# Shaping a minibinder for a bacterial Pleckstrin homology domain

The surface covered by this binder was a patch of beta strands and neighboring loops, where aromatic side chains lay among charged ones. It belonged to the target, a bacterial Pleckstrin homology domain-containing protein from Bacillales.

Target sequence: MSRSVEFTKDMLILHLTGLTSVGALRRRVEIPYTEIIQASVSDFKLSMFQFRVGTSIADVREGRFLIDGHWCFISYENHNDVVVLELRDHEFKQVVFQIENPVETERLIAEHRLEYIKNRGMQQ

Starting binder, 68 residues: QPLPITEEAVREIVANFKEDLKEYEENGGKPEESEALAAEGLEIFGEMLEAMGEPPEYRDLFERLLRQ

The binder began with a loop that ran past target W71, D89 and E91. Its first helix lay along target F49, F51, R52 and V53, its second met F49, F51, L66 and G69, and its third also reached F51.

Each design made one replacement in the working design, the best binder up to that point, and was compared with it. All structures and binding effects here were computed, and none was tested by experiment.

## Design 1: I44N

I44N, in the second helix, was predicted to improve binding greatly. The isoleucine had rested against target F51, whereas asparagine only grazed the ring. Giving up a hydrophobic contact is not an obvious gain, and the contacts alone did not explain the result. N44 became part of the working design.

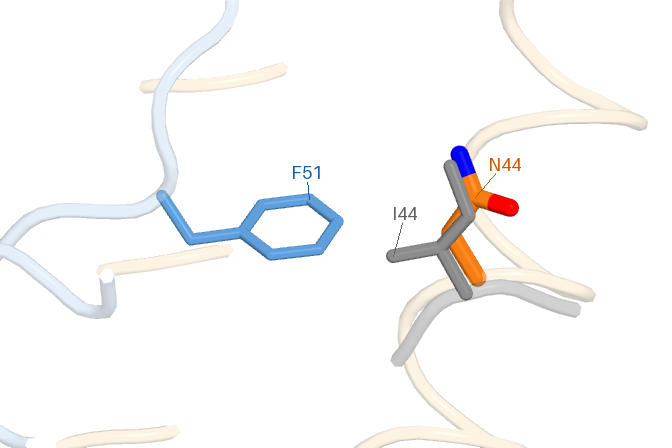
Binder replacement I44N beside target F51, with the old side chain gray, the new one orange and target residues blue. Here and below, any dashes link polar atoms that lie close in one sampled model; the description keeps to bonds found in a majority of the models.

## Design 2: F62Y

F62Y, in the third helix, ranked worse and was dropped. Tyrosine met target F51 as phenylalanine had, and binder N44 now leaned on that ring too. The added hydroxyl may have been awkward to accommodate in hydrophobic surroundings.

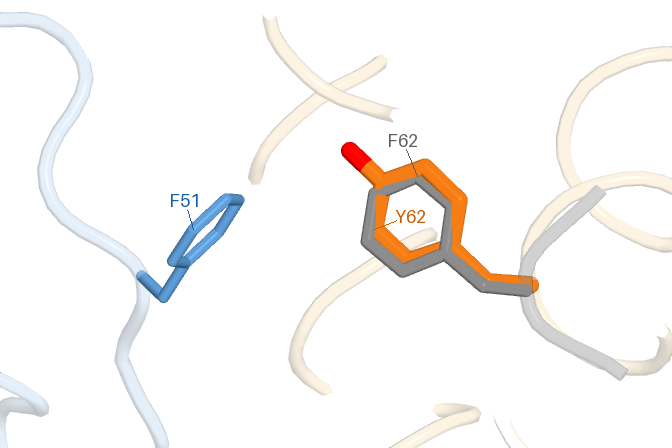
Binder F62Y beside target F51.

## Design 3: A9Q

A9Q, in the first helix, was predicted to impair binding. Alanine had brushed target V53 and W71. Glutamine settled against V53, but binder L3 lost its packing against target W71 and its backbone hydrogen bond with target E91. The longer side chain possibly disturbed the binder's opening loop, and alanine stayed.

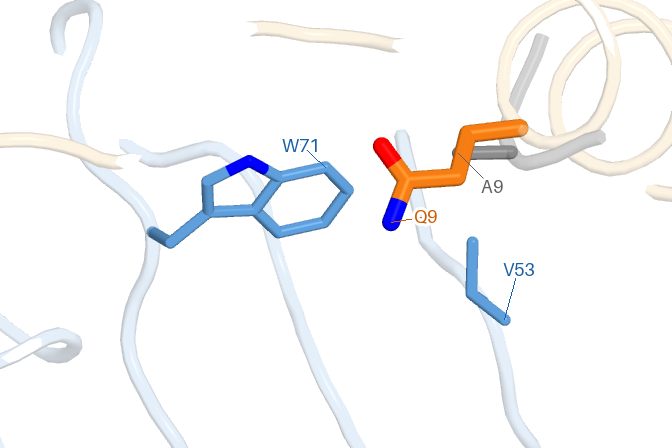
Binder A9Q with target V53 and W71.

## Design 4: E12Y

With E12Y in the first helix, the binder ranked far worse. Glutamate had lain against target V53, but the tyrosine variant could not be placed reliably on the target. A bulky ring may not have fitted there, though no dependable contacts were available to confirm that. E12 was retained.

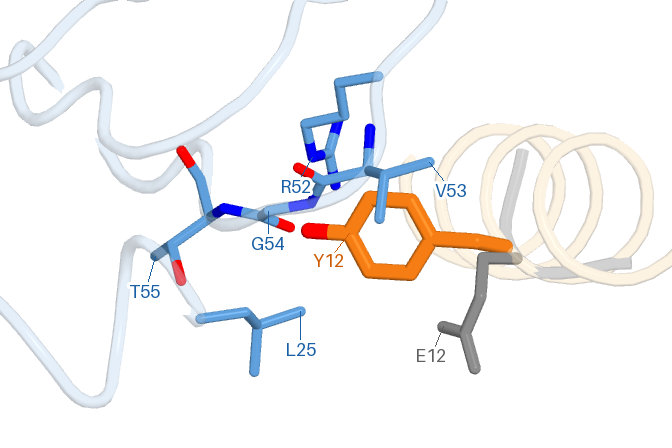
Binder E12Y, laid onto the earlier design's pose, with target L25, R52, V53, G54 and T55.

## Design 5: D20N

D20N, further along the first helix, was predicted to impair binding severely. Aspartate had touched target F49 and formed a salt bridge with target R52; with asparagine, the binding arrangement was uncertain. Because asparagine is similar in size but neutral, the lost charge was the likely cause. The working design was unchanged.

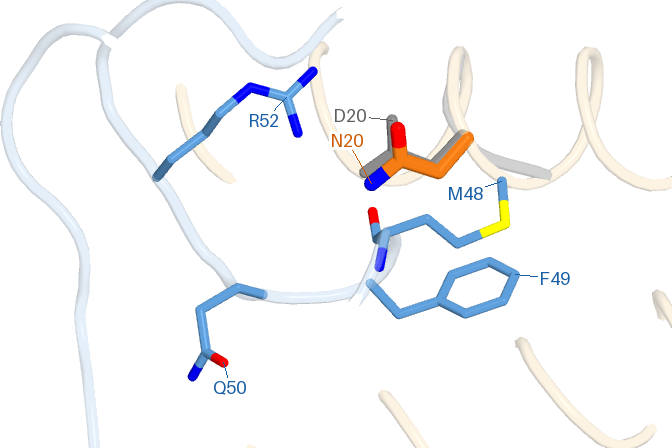
Binder D20N, overlaid on the earlier pose, with target M48, F49, Q50 and R52.

## Design 6: D20L

D20L ranked far worse and was discarded, having produced no trustworthy arrangement of the complex. Leucine could in principle suit the ring of target F49, but it could not replace aspartate's salt bridge to target R52. Both neutral replacements thus suggested a need for negative charge here.

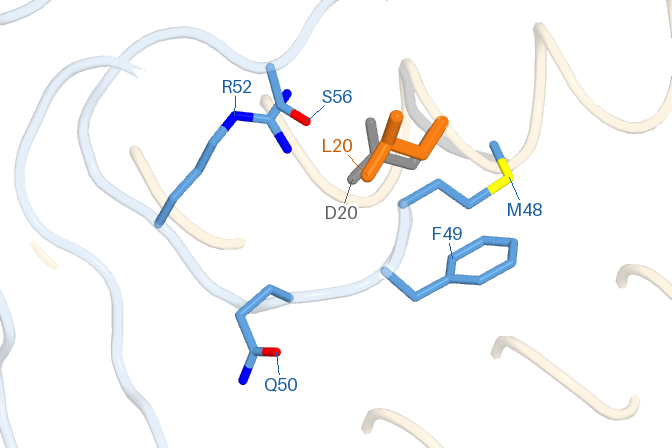
Binder D20L, overlaid on the earlier pose, with target M48, F49, Q50, R52 and S56.

## Design 7: L3F

In the opening loop, L3F ranked worse. Phenylalanine kept leucine's backbone hydrogen bond to target W71, but lay against target H90 and E91 instead of W71 and E91. The backbone bonds from binder residue 3 to target E91 and from binder Q1 to target D89 disappeared. The larger ring probably shifted the loop, and leucine stayed.

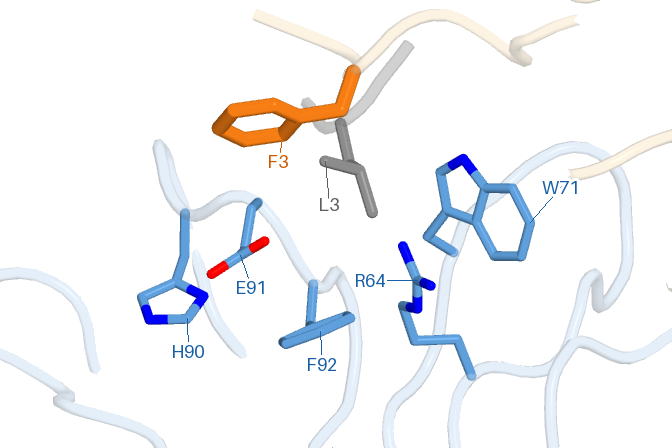
Binder L3F with target R64, W71, H90, E91 and F92.

## Design 8: A51K

A51K, in the second helix, ranked better and was carried forward. Alanine had made no consistent contact with the target. Lysine lightly brushed target D68 and G69, while binder L3 gained contact with target F92. Attraction between the positive lysine and acidic D68 may have helped, although no salt bridge appeared.

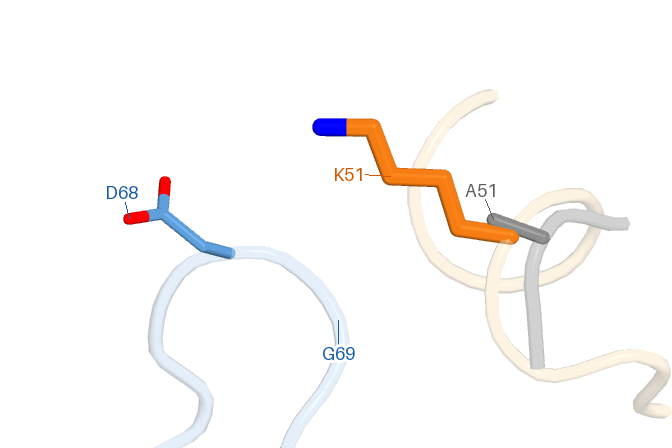
Binder A51K near target D68 and G69.

## Design 9: I13M

I13M, in the first helix, was predicted to impair binding sharply and was set aside. Isoleucine had sat against target F51. Methionine reached target R52, L66 and W71 as well, but binder F17 lost its contact with F51. The wider reach may have come at the expense of a snug fit around that ring.

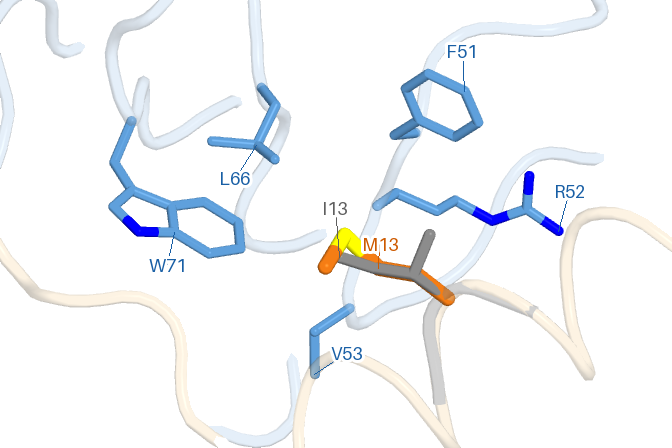
Binder I13M with target F51, R52, V53, L66 and W71.

## Design 10: F45E

The second-helix replacement F45E ranked far worse. Phenylalanine had pressed against target F51, and with glutamate the binder's placement became unreliable. Burying a charge in a hydrophobic cluster is costly, and could have upset either the interface or the binder's own fold. F45 remained.

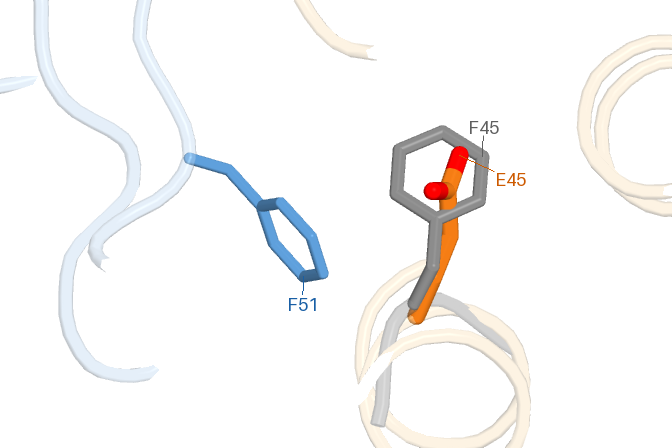
Binder F45E, laid onto the earlier pose, beside target F51.

## Design 11: M52L

M52L, in the second helix, was predicted to impair binding greatly and was not kept. Methionine had spanned target L66 and G69, whereas leucine met only G69, and binder L3 lost contact with target F92. Although both side chains are hydrophobic, the shorter, branched leucine apparently lacked the reach this site needed.

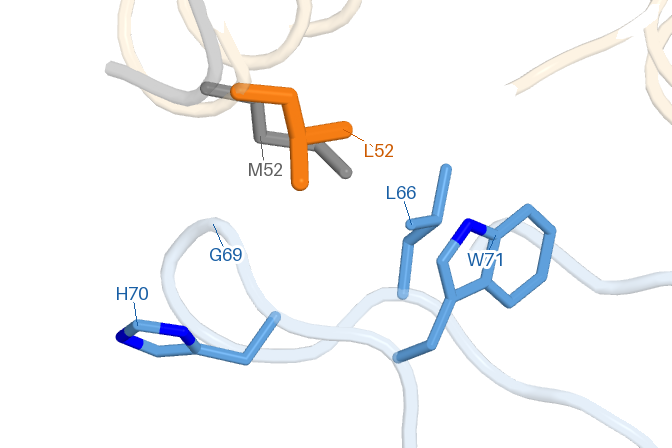
Binder M52L with target L66, G69, H70 and W71.

## Design 12: A9D

A9D, in the first helix, was predicted to improve binding. In the working design, alanine had rested on target W71. Aspartate kept that contact, added target V53 and formed a salt bridge with target R64, while the backbone of binder P4 gained a hydrogen bond to W71. A short acidic side chain seemed able to pair with the arginine without crowding the opening loop. D9 was adopted.

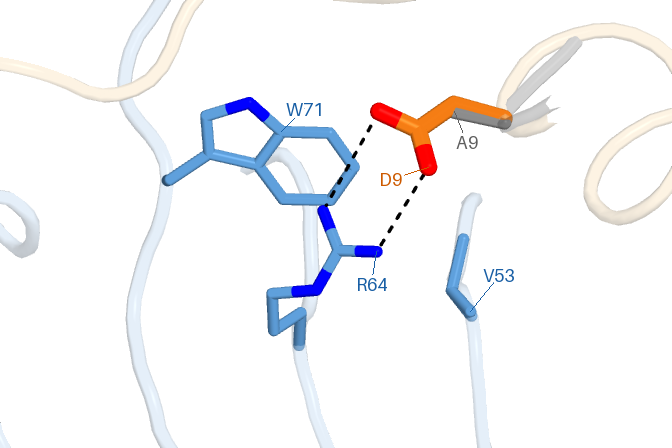
Binder A9D with target V53, R64 and W71.

## Design 13: Q1H

Q1H, at the binder's N terminus, left predicted binding essentially unchanged. Histidine made the same backbone-to-backbone hydrogen bond with target D89 as glutamine. That bond used no side-chain atoms, which probably explained the tolerance. The working design kept Q1.

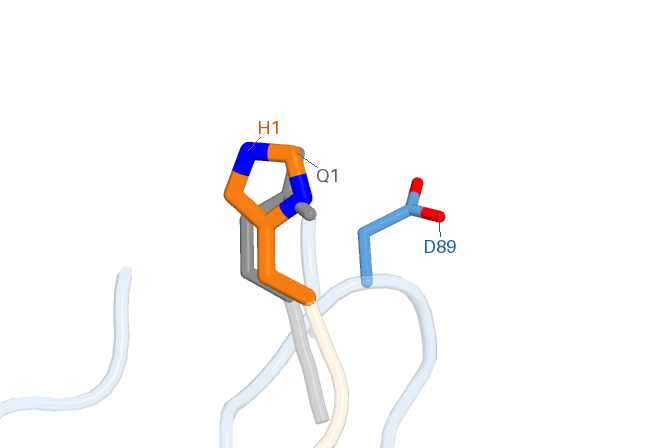
Binder Q1H beside target D89.

## Design 14: F45Q

F45Q, in the second helix, ranked far worse and was dropped. Where phenylalanine had met target F51, glutamine left the complex without a dependable model. Since glutamine is neutral, charge alone could not account for both this result and F45E. Loss of hydrophobic character was the likelier shared cause.

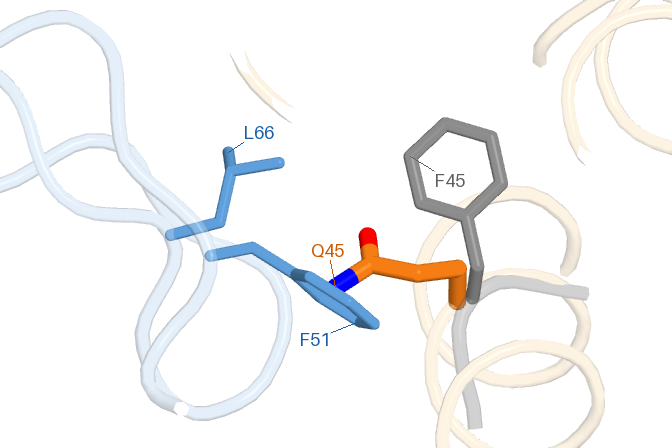
Binder F45Q, overlaid on the earlier pose, with target F51 and L66.

## Design 15: I5V

I5V, in the opening loop, ranked about level with the working design. Isoleucine had touched target L66 and W71, while the smaller valine reached only W71. The contact with L66 from this position therefore seemed to contribute little. I5 stayed.

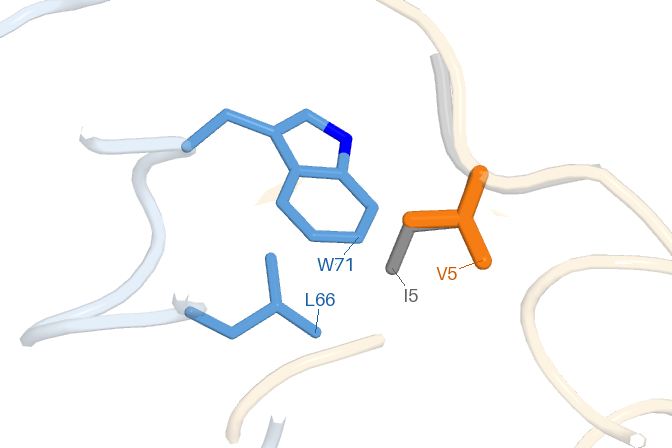
Binder I5V with target L66 and W71.

## Design 16: D9I

D9I, in the first helix, was predicted to impair binding. Isoleucine still met target W71 but gave up target V53 and the salt bridge to target R64. Binder L3 gained contact with R64 while losing its packing and backbone bond with target E91, and binder Q1 lost its bond to target D89. As with glutamine here, a larger neutral residue seemed to unsettle the loop. D9 was retained.

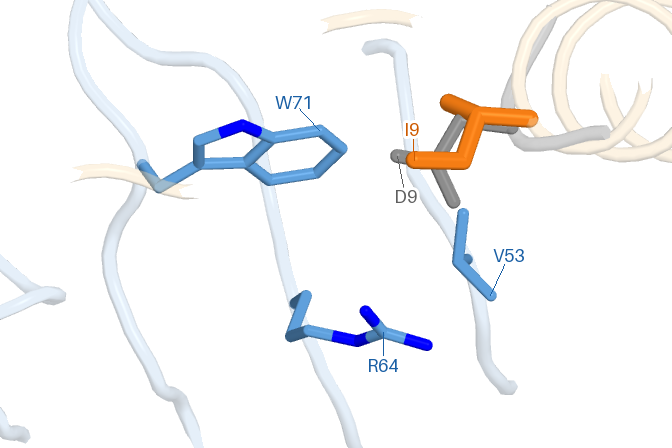
Binder D9I with target V53, R64 and W71.

## Design 17: F62V

In the third helix, F62V ranked far worse and was discarded. Valine still touched target F51, but contacts vanished elsewhere: binder Q1 with target D89, binder E12 with target V53, and binder E23 with target M48. Such scattered losses suggested that the phenylalanine ring had helped support the binder's overall shape.

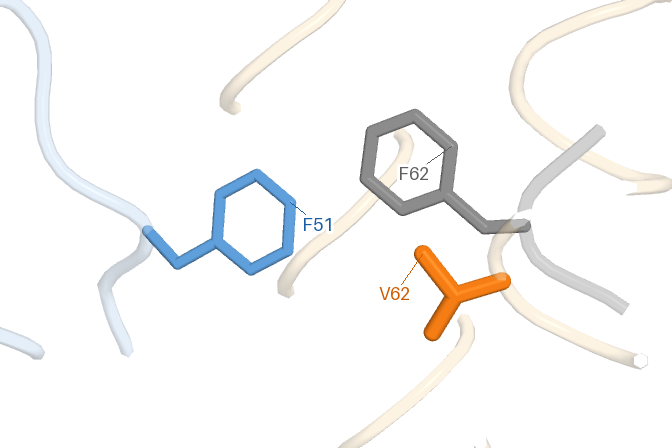
Binder F62V beside target F51.

## Design 18: F45L

F45L, in the second helix, made little difference to predicted binding. Leucine preserved the contact with target F51, and binder M48 joined it there, while binder K51 slipped off target G69. Set beside the polar replacements, this suggested that the position needed hydrophobic bulk but not necessarily a ring. The working design kept F45.

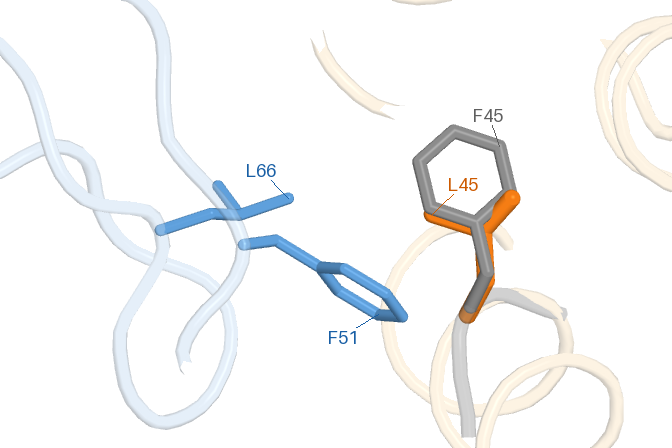
Binder F45L with target F51 and L66.

## Design 19: F17Y

With F17Y in the first helix, the binder ranked about the same. Tyrosine lay against target F49 and F51 just as phenylalanine had, so there appeared to be room for a hydroxyl here, unlike at binder position 62. The replacement was not carried forward.

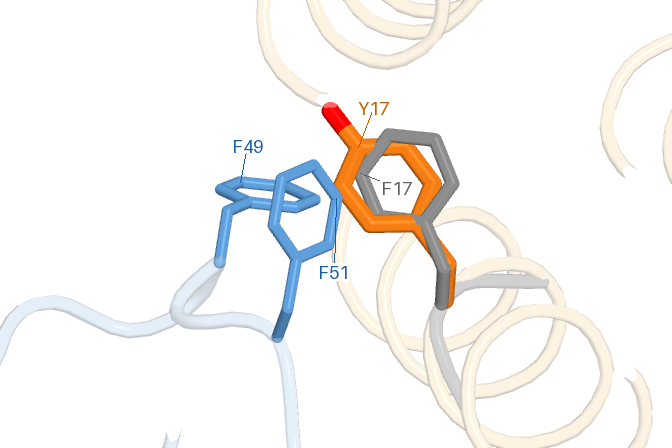
Binder F17Y with target F49 and F51.

## What this target wants from a binder

The best design overall combined I44N, A51K and A9D. It ranked far better than the starting binder, and its interface was predicted with confidence.

Final sequence: QPLPITEEDVREIVANFKEDLKEYEENGGKPEESEALAAEGLENFGEMLEKMGEPPEYRDLFERLLRQ

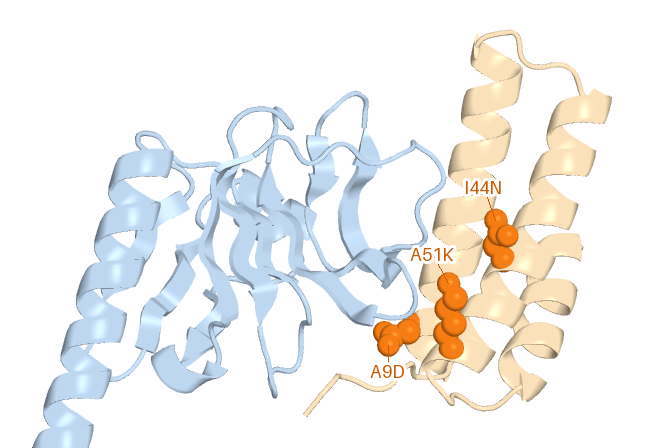
The whole final complex, with the target pale blue, the binder pale orange and side chains that differ from the start as orange spheres.

The predictions favored a close hydrophobic fit around target F51, supplied by binder I13, F17, F45 and F62. Binder position 45 accepted leucine and position 17 tyrosine, but isoleucine at 13 and phenylalanine at 62 outranked the alternatives tried. Binder position 44 was the exception, with asparagine strongly preferred to isoleucine. Nearby, the long side chain of binder M52 was favored for spanning target L66 and G69. Binder L21, Y24 and L37 helped cover target F49 but were never varied.

Around that center, the predictions favored complementary charges: aspartates at binder positions 20 and 9 for target R52 and R64, and lysine at binder position 51 near target D68. They also favored leucine at binder position 3, in a loop whose backbone bonded to target W71, D89 and E91.

The modeled results argued against polar side chains at binder position 45, neutral ones at 20 or 9, and bulky rings at 3 or 12. Even conservative hydrophobic replacements at 13 and 52 carried large predicted costs, so shape appeared to matter alongside chemistry.